# A minibinder against an ArsR family transcriptional regulator

The starting design is a helical minibinder of 64 residues that sits mainly against helices near the two ends of its target, an ArsR family transcriptional regulator from Actinomycetes.

Target sequence: MDESHLLAVVNARHLVDDLQTIRRGWESKITARRNSAVHRVADLLIKHPVINAQLVSDQLHIAIGNVYRYLDPLVEARIIVELTDQGRNRAWRSPEVLSALDAFTERAGRRALFA

Starting design: RLSELFKSGEFIDLVKAMANADKEAVKKTLKKVYKELKKNGELTPKILRFLRFLSRSFGFNIED

Here is the predicted structure of the unmutated complex.
């Protein structure tokens, strides 16, 4: 009915397009075979741009001792970056996905502050 | 910051529902995001204000 509804729809569509573009761009960077769990981790990153081994193991049903071998190609391709402040609690983040989410919330949040 | 929103596994489903202008799907997913963040102690005042703004944009109150 009103302008805020329309803008929320448009901003959401922009984020969906951004995420699709990001995921599609990763296809050329991932050298693993088509059936490798590396691709499933990439899919997971779209939903969870910050991950640790336990989250990956739980969400993808991968034995936790095997998770790191699927993270390595993504780190090498610079799709994810390890967080350096965790010591033994290793975590990785997707800079591209986080940036797209930040841009979305900044656009939508700006209206929330002034509406 | 609104970075705690990204910790909800349901946030992407909310975004997809909004992109489709599906008010009922927005209501369902927004309430899931709200409940998940509240349960995890991640519902900051900024996030609550943002979620309330979204719910009003789609014609409902998040706490109903």
């Amino acid at each position: 009915m009103d302008e805020s509804h329309l803008l929320a729809v448009v901003n959401a569509r922009h984020l969906v397009d951004d995420l699709q573009t990001i995921r599609r761009g990763w296809e050329s960077k991932i050298t693993a075979r088509r059936n490798s769990a590396v691709h499933r981790v990439a899919d997971l990153l779209i939903k969870h741009p910050v991950i640790n081994a336990q989250l990956v193991s739980d969400q993808l049903h991968i034995a936790i001792g095997n998770v790191y071998r699927y993270l390595d190609p993504l780190v090498e391709a610079r799709i994810i970056v390890e967080l350096t402040d965790q010591g033994r609690n290793r975590a990785w983040r997707s800079p591209e996905v986080l940036s797209a989410l930040d841009a979305f919330t900044e656009r939508a949040g700006r209206r929330a502050l002034f509406a | 910051r609104l970075s705690e929103l990204f910790k909800s596994g349901e946030f992407i489903d909310l975004v997809k529902a909004m992109a489709n202008a599906d008010k009922e799907a927005v209501k369902k997913t927004l309430k899931k995001v709200y409940k998940e963040l509240k349960k995890n102690g991640e519902l900051t005042p900024k996030i609550l204000r943002f979620l309330r703004f979204l719910s009003r944009s789609f014609g409902f109150n998040i706490e109903d």

Binder helix 1 sets Phe6 against target Leu98, Leu101, Asp102 and Thr105. Helix 2 runs past target Ala12, Arg13, Leu15, Lys47 and Phe104, and the following loop and helix 3 reach target Val9 and His5. Helix 4 spans both ends of the target, from Ser4 to Val9 and from Ala108 to Ala115.

All structures and outcomes here are computed predictions, untested by experiment. Each candidate makes its substitutions in the binder, starting from the best design so far.

## The edge around target His5

Lys23Met replaces a helix 3 lysine that rests against target His5. Relative to the starting design, predicted binding deteriorates, and Lys23 stays. Methionine still touches that histidine, while the hydrogen bond from binder Ser57 shifts to the backbone of target Ser4. These small changes do not clearly explain the loss.

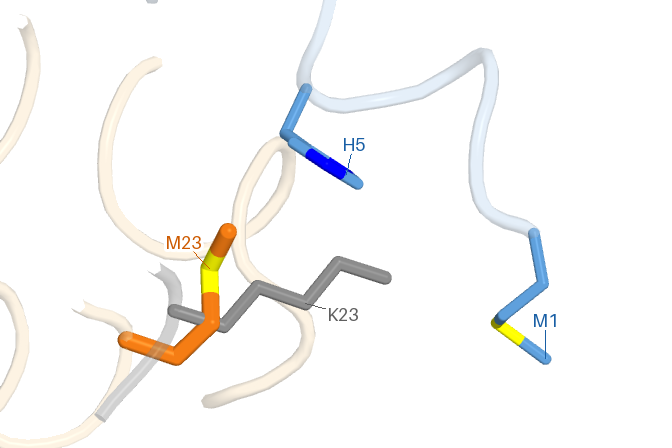
Lys23Met beside target Met1 and His5, with the old side chain gray, the new one orange and target residues blue. Each close-up shows one of several predicted models, with close polar atoms joined by dashes; only those that persist from model to model count as bonds in the text.

Ala21Asp changes a loop alanine that contacts target Val9. The variant gives a large gain in predicted affinity and becomes the best design so far. Asp21 keeps the valine contact and hydrogen-bonds to target His5, which binder Lys23 no longer touches; binder Met18 also reaches target Ala8. The short carboxylate side chain probably places an acceptor just where the histidine ring can use it.

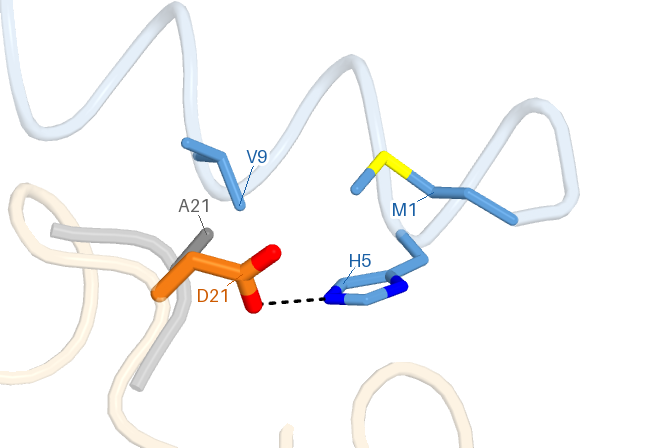
Ala21Asp with target Met1, His5 and Val9.

## Helices 1 and 2 and their neighbors

Ile12Tyr enlarges a helix 2 residue lying against target Lys47. Binding-wise, the variant is predicted to be about unchanged and is not kept. The ring additionally reaches target Leu19 and Ile46, but binder Val15 loses target Phe104 and binder Met18 loses target Ala8. The gains and losses may cancel.

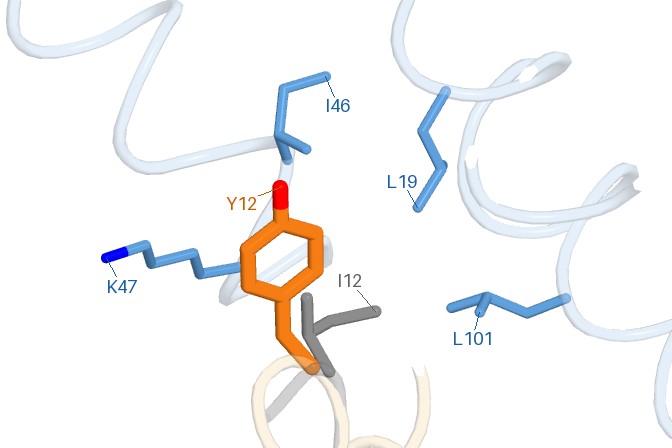
Ile12Tyr with target Leu19, Ile46, Lys47 and Leu101.

Phe6Tyr/Leu54Phe/Ser57Ala alters the ring beside target Leu101 and Asp102, a leucine with no steady target contact, and the serine bonded to target Ser4. Relative to the best design so far, modelled binding stays about level, so none is adopted. Tyr6 hydrogen-bonds to target Asp102 and Thr105 and to nearby backbone, and Phe54 meets target Ala8 and Ala108. Ala57 loses the serine's bond, and binder Met18 leaves target Ala8. Added contacts alone evidently do not guarantee a better prediction.

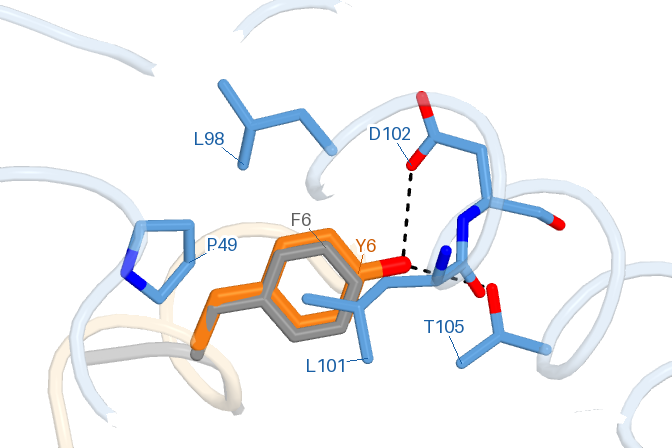
Phe6Tyr with target Pro49, Leu98, Leu101, Asp102 and Thr105.

Leu2Ser/Phe6Gly/Phe53Ile shrinks the leucine on target Thr105, the helix 1 ring, and a ring touching target Ser4, Arg111 and Ala112. The result is a loss of predicted affinity, and the candidate is dropped. Ser2 hydrogen-bonds to target Asp102 and Thr105, but Gly6 only grazes the target and Ile53 retains just target Ala112. The new polar contacts probably cannot repay the lost hydrophobic burial.

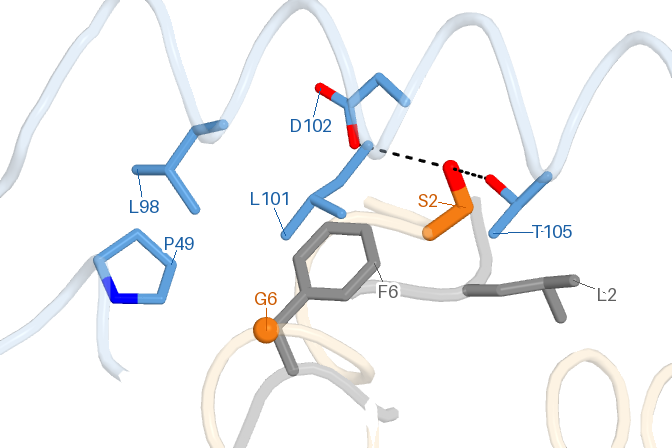
Phe6Gly and Leu2Ser with target Leu98, Leu101, Asp102 and Thr105.

Leu2Tyr/Phe6Tyr/Ile12Tyr puts tyrosines at the positions facing target Thr105, the target patch from Leu98 to Thr105, and target Lys47. Predicted binding is improved, and this becomes the best design so far. Tyr2 stays against target Thr105, and Tyr12 covers target Leu19, Ile46 and Lys47. Tyr6 preserves the old ring's contacts while hydrogen-bonding to the side chains of target Asp102 and Thr105 and the backbone of target Leu101 and Asp102. Tyrosine plausibly suits this partly greasy, partly polar patch. However, Tyr6 and Tyr12 each appear in an earlier neutral candidate, so the credit goes to the combination.

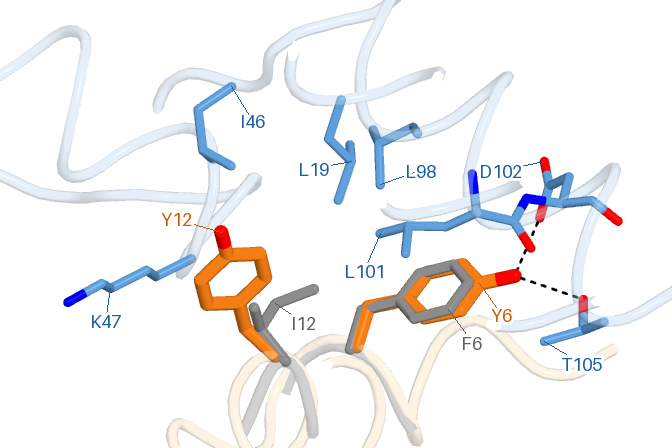
Phe6Tyr and Ile12Tyr with target Leu19, Ile46, Lys47, Leu101, Asp102 and Thr105.

Met18Arg/Ala19Tyr/Asp21Ser changes the methionine on target Ala12, the alanine against target Ala12 and Arg13, and the aspartate bonded to target His5. Computed binding deteriorates sharply, and the candidate is discarded. The binder cannot be placed reliably, so there are no new contacts to read. Crowding where the helices approach closely, a new positive charge near target Arg13, and loss of the carboxylate are all possible causes.

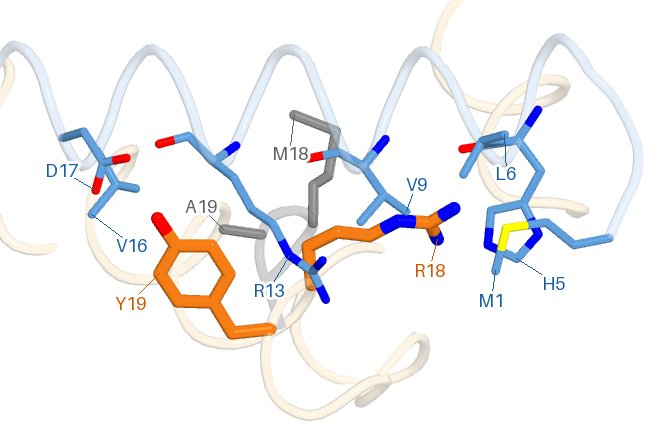
Ala19Tyr and Met18Arg, laid onto the earlier design's pose, with target His5, Val9, Arg13 and Val16.

Leu5Met/Tyr6Trp/Arg49Gln replaces the hydrogen-bonding tyrosine along with marginal residues, Leu5 near target Thr105 and Arg49 near target Ala112 and Leu113. The variant loses predicted affinity and is set aside. Met5 and Gln49 remain marginal. Trp6 lies against target Leu98, Leu101 and Thr105 but makes none of the tyrosine's hydrogen bonds, which is the likeliest cost.

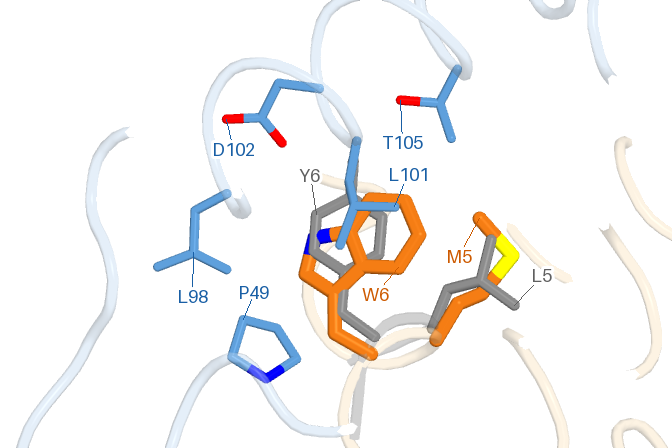
Tyr6Trp and Leu5Met with target Leu98, Leu101, Asp102 and Thr105.

## Across the target's terminal helices

Ser57Ala, now alone, removes the hydroxyl that bonds to target Ser4. Binding-wise, the prediction is essentially unchanged, and Ser57 stays. Alanine still touches target Ser4, and binder Met18 gains target Phe104. This hydrogen bond appears to contribute little, perhaps because water can satisfy the same groups.

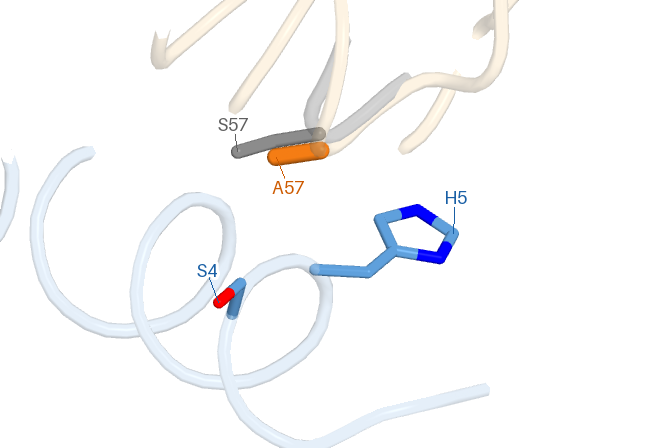
Ser57Ala with target Ser4 and His5.

Tyr6Arg/Phe11Ile/Ala19Leu changes the helix 1 tyrosine, the ring against target Leu101 and Phe104, and the alanine beside target Ala12 and Arg13. Against the best design so far, predicted binding deteriorates greatly, and nothing is kept. Arg6 forms a salt bridge with target Asp102 but otherwise holds only target Leu98. Ile11 scarcely reaches the surface, while Leu19 adds target Val16. Another salt bridge joins binder Asp13 to target Lys47, yet charge pairing seems a poor replacement for the lost aromatic contacts.

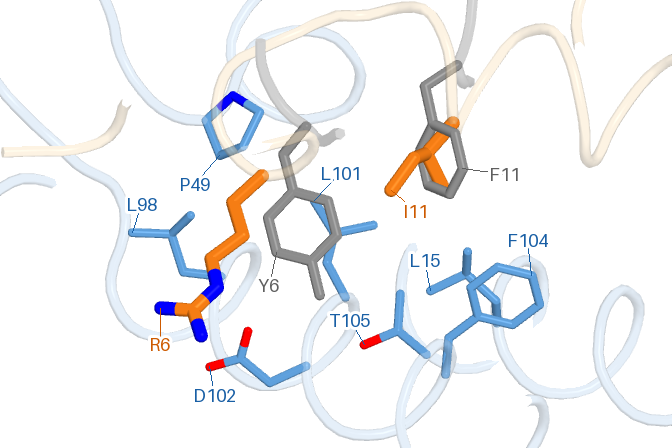
Tyr6Arg and Phe11Ile with target Leu15, Leu98, Leu101, Asp102 and Phe104.

Tyr2Phe/Asp21Ala/Ser57Tyr alters the partners of target Thr105, His5 and Ser4, respectively. A large loss of predicted affinity follows, and the candidate is dropped. Phe2 keeps its contact and Tyr57 touches target Ser4 and Ala8, but the hydrogen bonds to target His5 and Ser4 are gone. Undoing the large gain from Ala21Asp is the probable cause, though the bulk of Tyr57 may contribute.

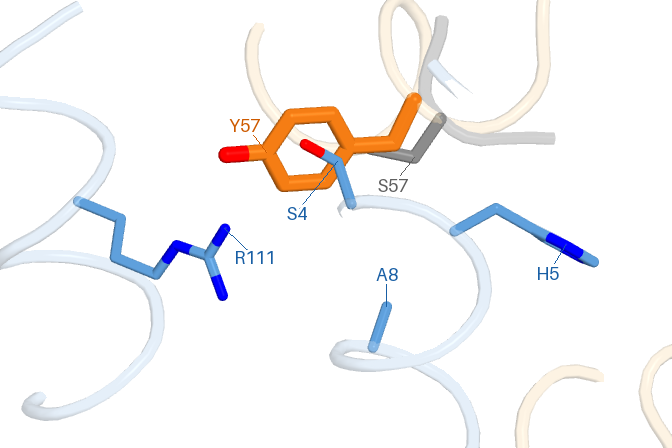
Ser57Tyr with target Ser4, His5, Ala8 and Arg111.

Tyr2Phe by itself takes the hydroxyl off the ring beside target Thr105. In modelled binding, the variant is about unchanged, and Tyr2 remains. Phenylalanine makes the same contact, suggesting that the hydroxyl is dispensable and that the preceding loss comes from the other substitutions.

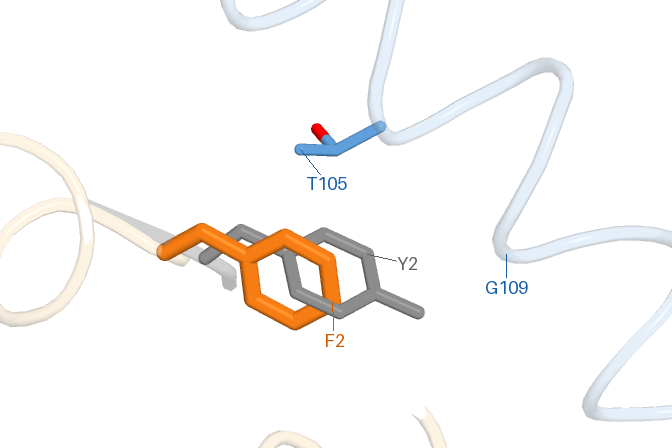
Tyr2Phe with target Thr105 and Gly109.

Leu5Phe/Lys16Met/Phe53Trp changes residues that brush target Thr105 and Val16, plus the ring among target Ser4, Arg111, Ala112 and Ala115. Predicted binding deteriorates steeply, and the candidate is not kept. Phe5 has no steady contact, Met16 settles on target Val16, and Trp53 trades target Arg111 and Ala115 for Ala108. Farther away, binder Tyr2 leaves target Thr105 for Val50, Leu83 and Arg93, and binder Tyr6 loses its bonds to the target backbone. The larger rings may shift how the binder sits.

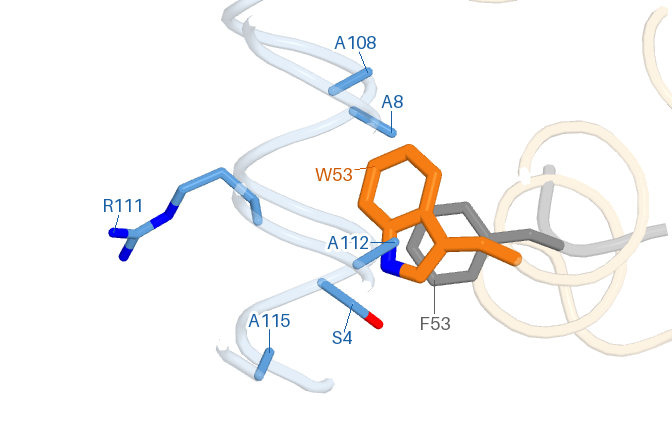
Phe53Trp with target Ser4, Ala108, Arg111, Ala112 and Ala115.

Tyr6Phe/Gly9Ala/Phe58Tyr alters the tyrosine bonded to target Asp102 and Thr105, a loop glycine near target His48, and the ring against target His5, Ala8 and Val9. The variant shows a large predicted affinity loss and is discarded. Phe6 stays in place without hydrogen bonds, Ala9 remains peripheral, and Tyr58 keeps only target His5. Both the missing bonds and the poorer fit of Tyr58 could matter, and alanine may also strain the loop.

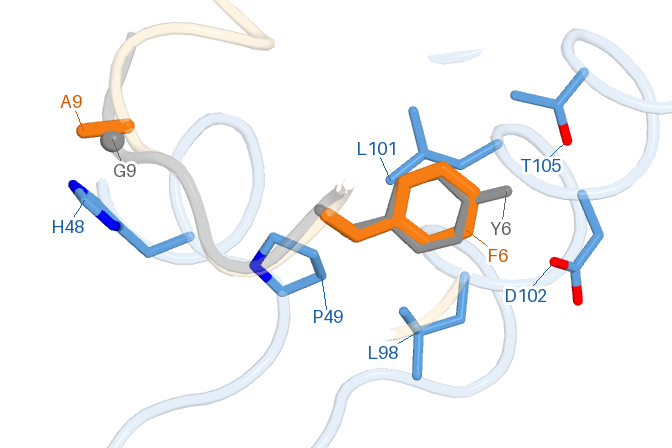
Tyr6Phe and Gly9Ala with target His48, Leu98, Leu101, Asp102 and Thr105.

Tyr6Val/Asp21Leu/Ser57Gln replaces the side chains that hydrogen-bond to the target around Asp102, His5 and Ser4. Binding is predicted to be severely impaired, and the best design so far stands. No dependable bound arrangement emerges. Removing the polar groups of binder Tyr6 and Asp21 together plausibly loosens separate parts of the interface at once.

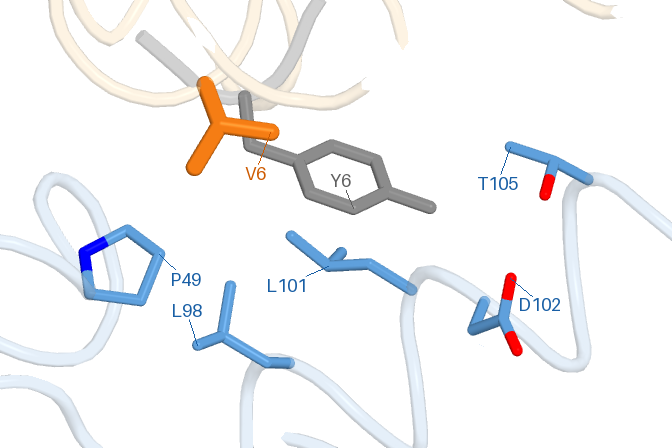
Tyr6Val with target Pro49, Leu98, Leu101, Asp102 and Thr105.

## Helix 4 and the binder's loops

Arg1Asp/Lys16Ile/Phe50Leu changes a terminal arginine with no steady contact, the lysine skimming target Val16, and a ring over target Thr105, Ala108 and Gly109. Relative to the best design so far, predicted binding improves, and all three substitutions are carried forward. Asp1 and Ile16 engage the target no more than their predecessors, and Leu50 retains only target Ala108. Binder Met18 gains target Phe104 and binder Arg49 gains target Leu113, while binder Val15 loses target Ala12. The smaller leucine may let its neighbors settle closer, but the contacts do not establish which substitution helps.

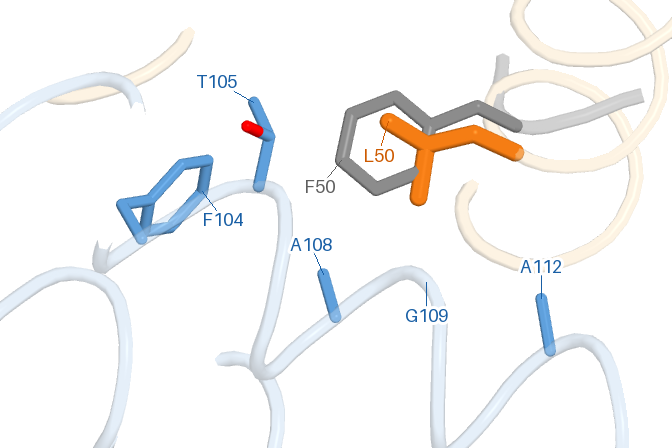
Phe50Leu with target Phe104, Thr105, Ala108, Gly109 and Ala112.

Tyr2Phe/Asp21Gln/Arg49Tyr alters the ring on target Thr105, the aspartate bonded to target His5, and the arginine now lying along target Ala112 and Leu113. The variant gives a predicted affinity loss and is dropped. Phe2 holds its contact, Gln21 touches target Val9 without bonding to the histidine, and Tyr49 finds no steady partner. Since Tyr2Phe alone is neutral, the other changes are the likely causes; glutamine is longer than aspartate and lacks its charge.

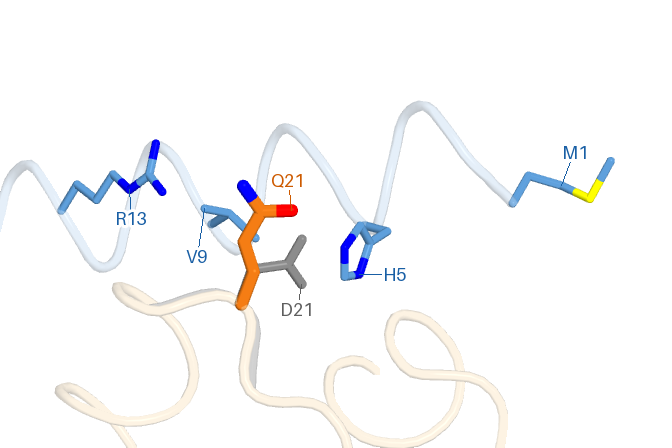
Asp21Gln with target Met1, His5, Val9 and Arg13.

Gly9Phe adds a ring at the loop position that just reaches target His48. Binding-wise, the variant is expected to be about unchanged, and Gly9 stays. Phe9 contacts target His48, Leu55 and Gln59, and binder Lys7 gains a backbone hydrogen bond with that histidine, but binder Tyr12 loses target Ile46. Extending this rim seems to bring no net benefit.

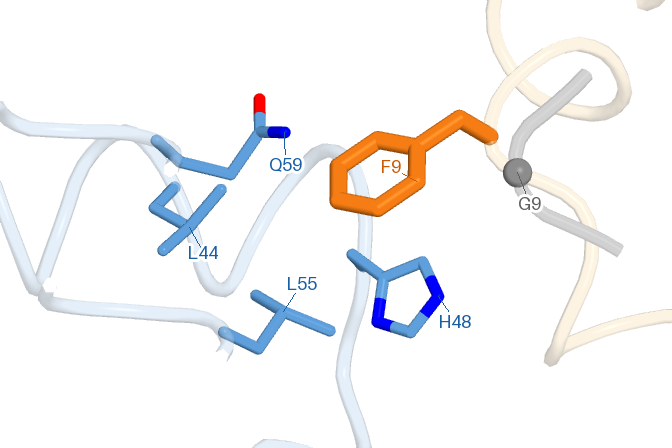
Gly9Phe with target Leu44, His48, Leu55 and Gln59.

## The whole interface

The best design overall carries Arg1Asp/Leu2Tyr/Phe6Tyr/Ile12Tyr/Lys16Ile/Ala21Asp/Phe50Leu. It is predicted to bind far better than the starting design, and its interface is modelled with confidence.

Final design: DYSELYKSGEFYDLVIAMANDDKEAVKKTLKKVYKELKKNGELTPKILRLLRFLSRSFGFNIED

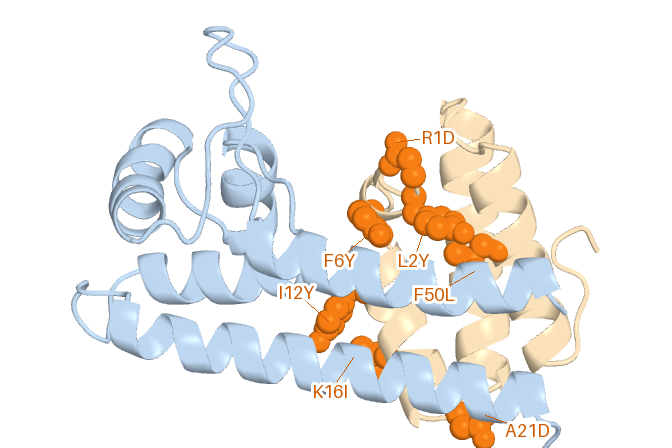
The final complex, with the target pale blue, the binder pale orange and side chains that differ from the start as orange spheres.

The predictions favor a hydrophobic binder face with well-placed polar anchors. The clearest is aspartate at binder position 21, bonded to target His5; alanine is much poorer there, and candidates carrying serine, leucine or glutamine all lose ground. At binder position 6 they favor tyrosine, with its ring on target Leu98 and Leu101 and hydrogen bonds to target Asp102 and Thr105. Every candidate replacing it fares worse, although each also carries other substitutions.

Around these anchors, the favored binder has an aromatic ring at position 2, Phe11 against target Leu101 and Phe104, and Met18 and a small Ala19 against target Ala12. On helix 4, it sets Leu50 on target Ala108, Arg49 along target Ala112 and Leu113, and Phe53 and Phe58 against the terminal helices. These preferences rest mostly on combined changes. Binder positions 9, 12 and 57 tolerate the single substitutions tried.

The predictions argue against removing the anchors' hydrogen bonds, shrinking the rings at binder positions 6, 11 and 53, or adding bulk at positions 6, 19, 53 and 58. They also show no reward for trading aromatic contacts for salt bridges or for simply widening the rim.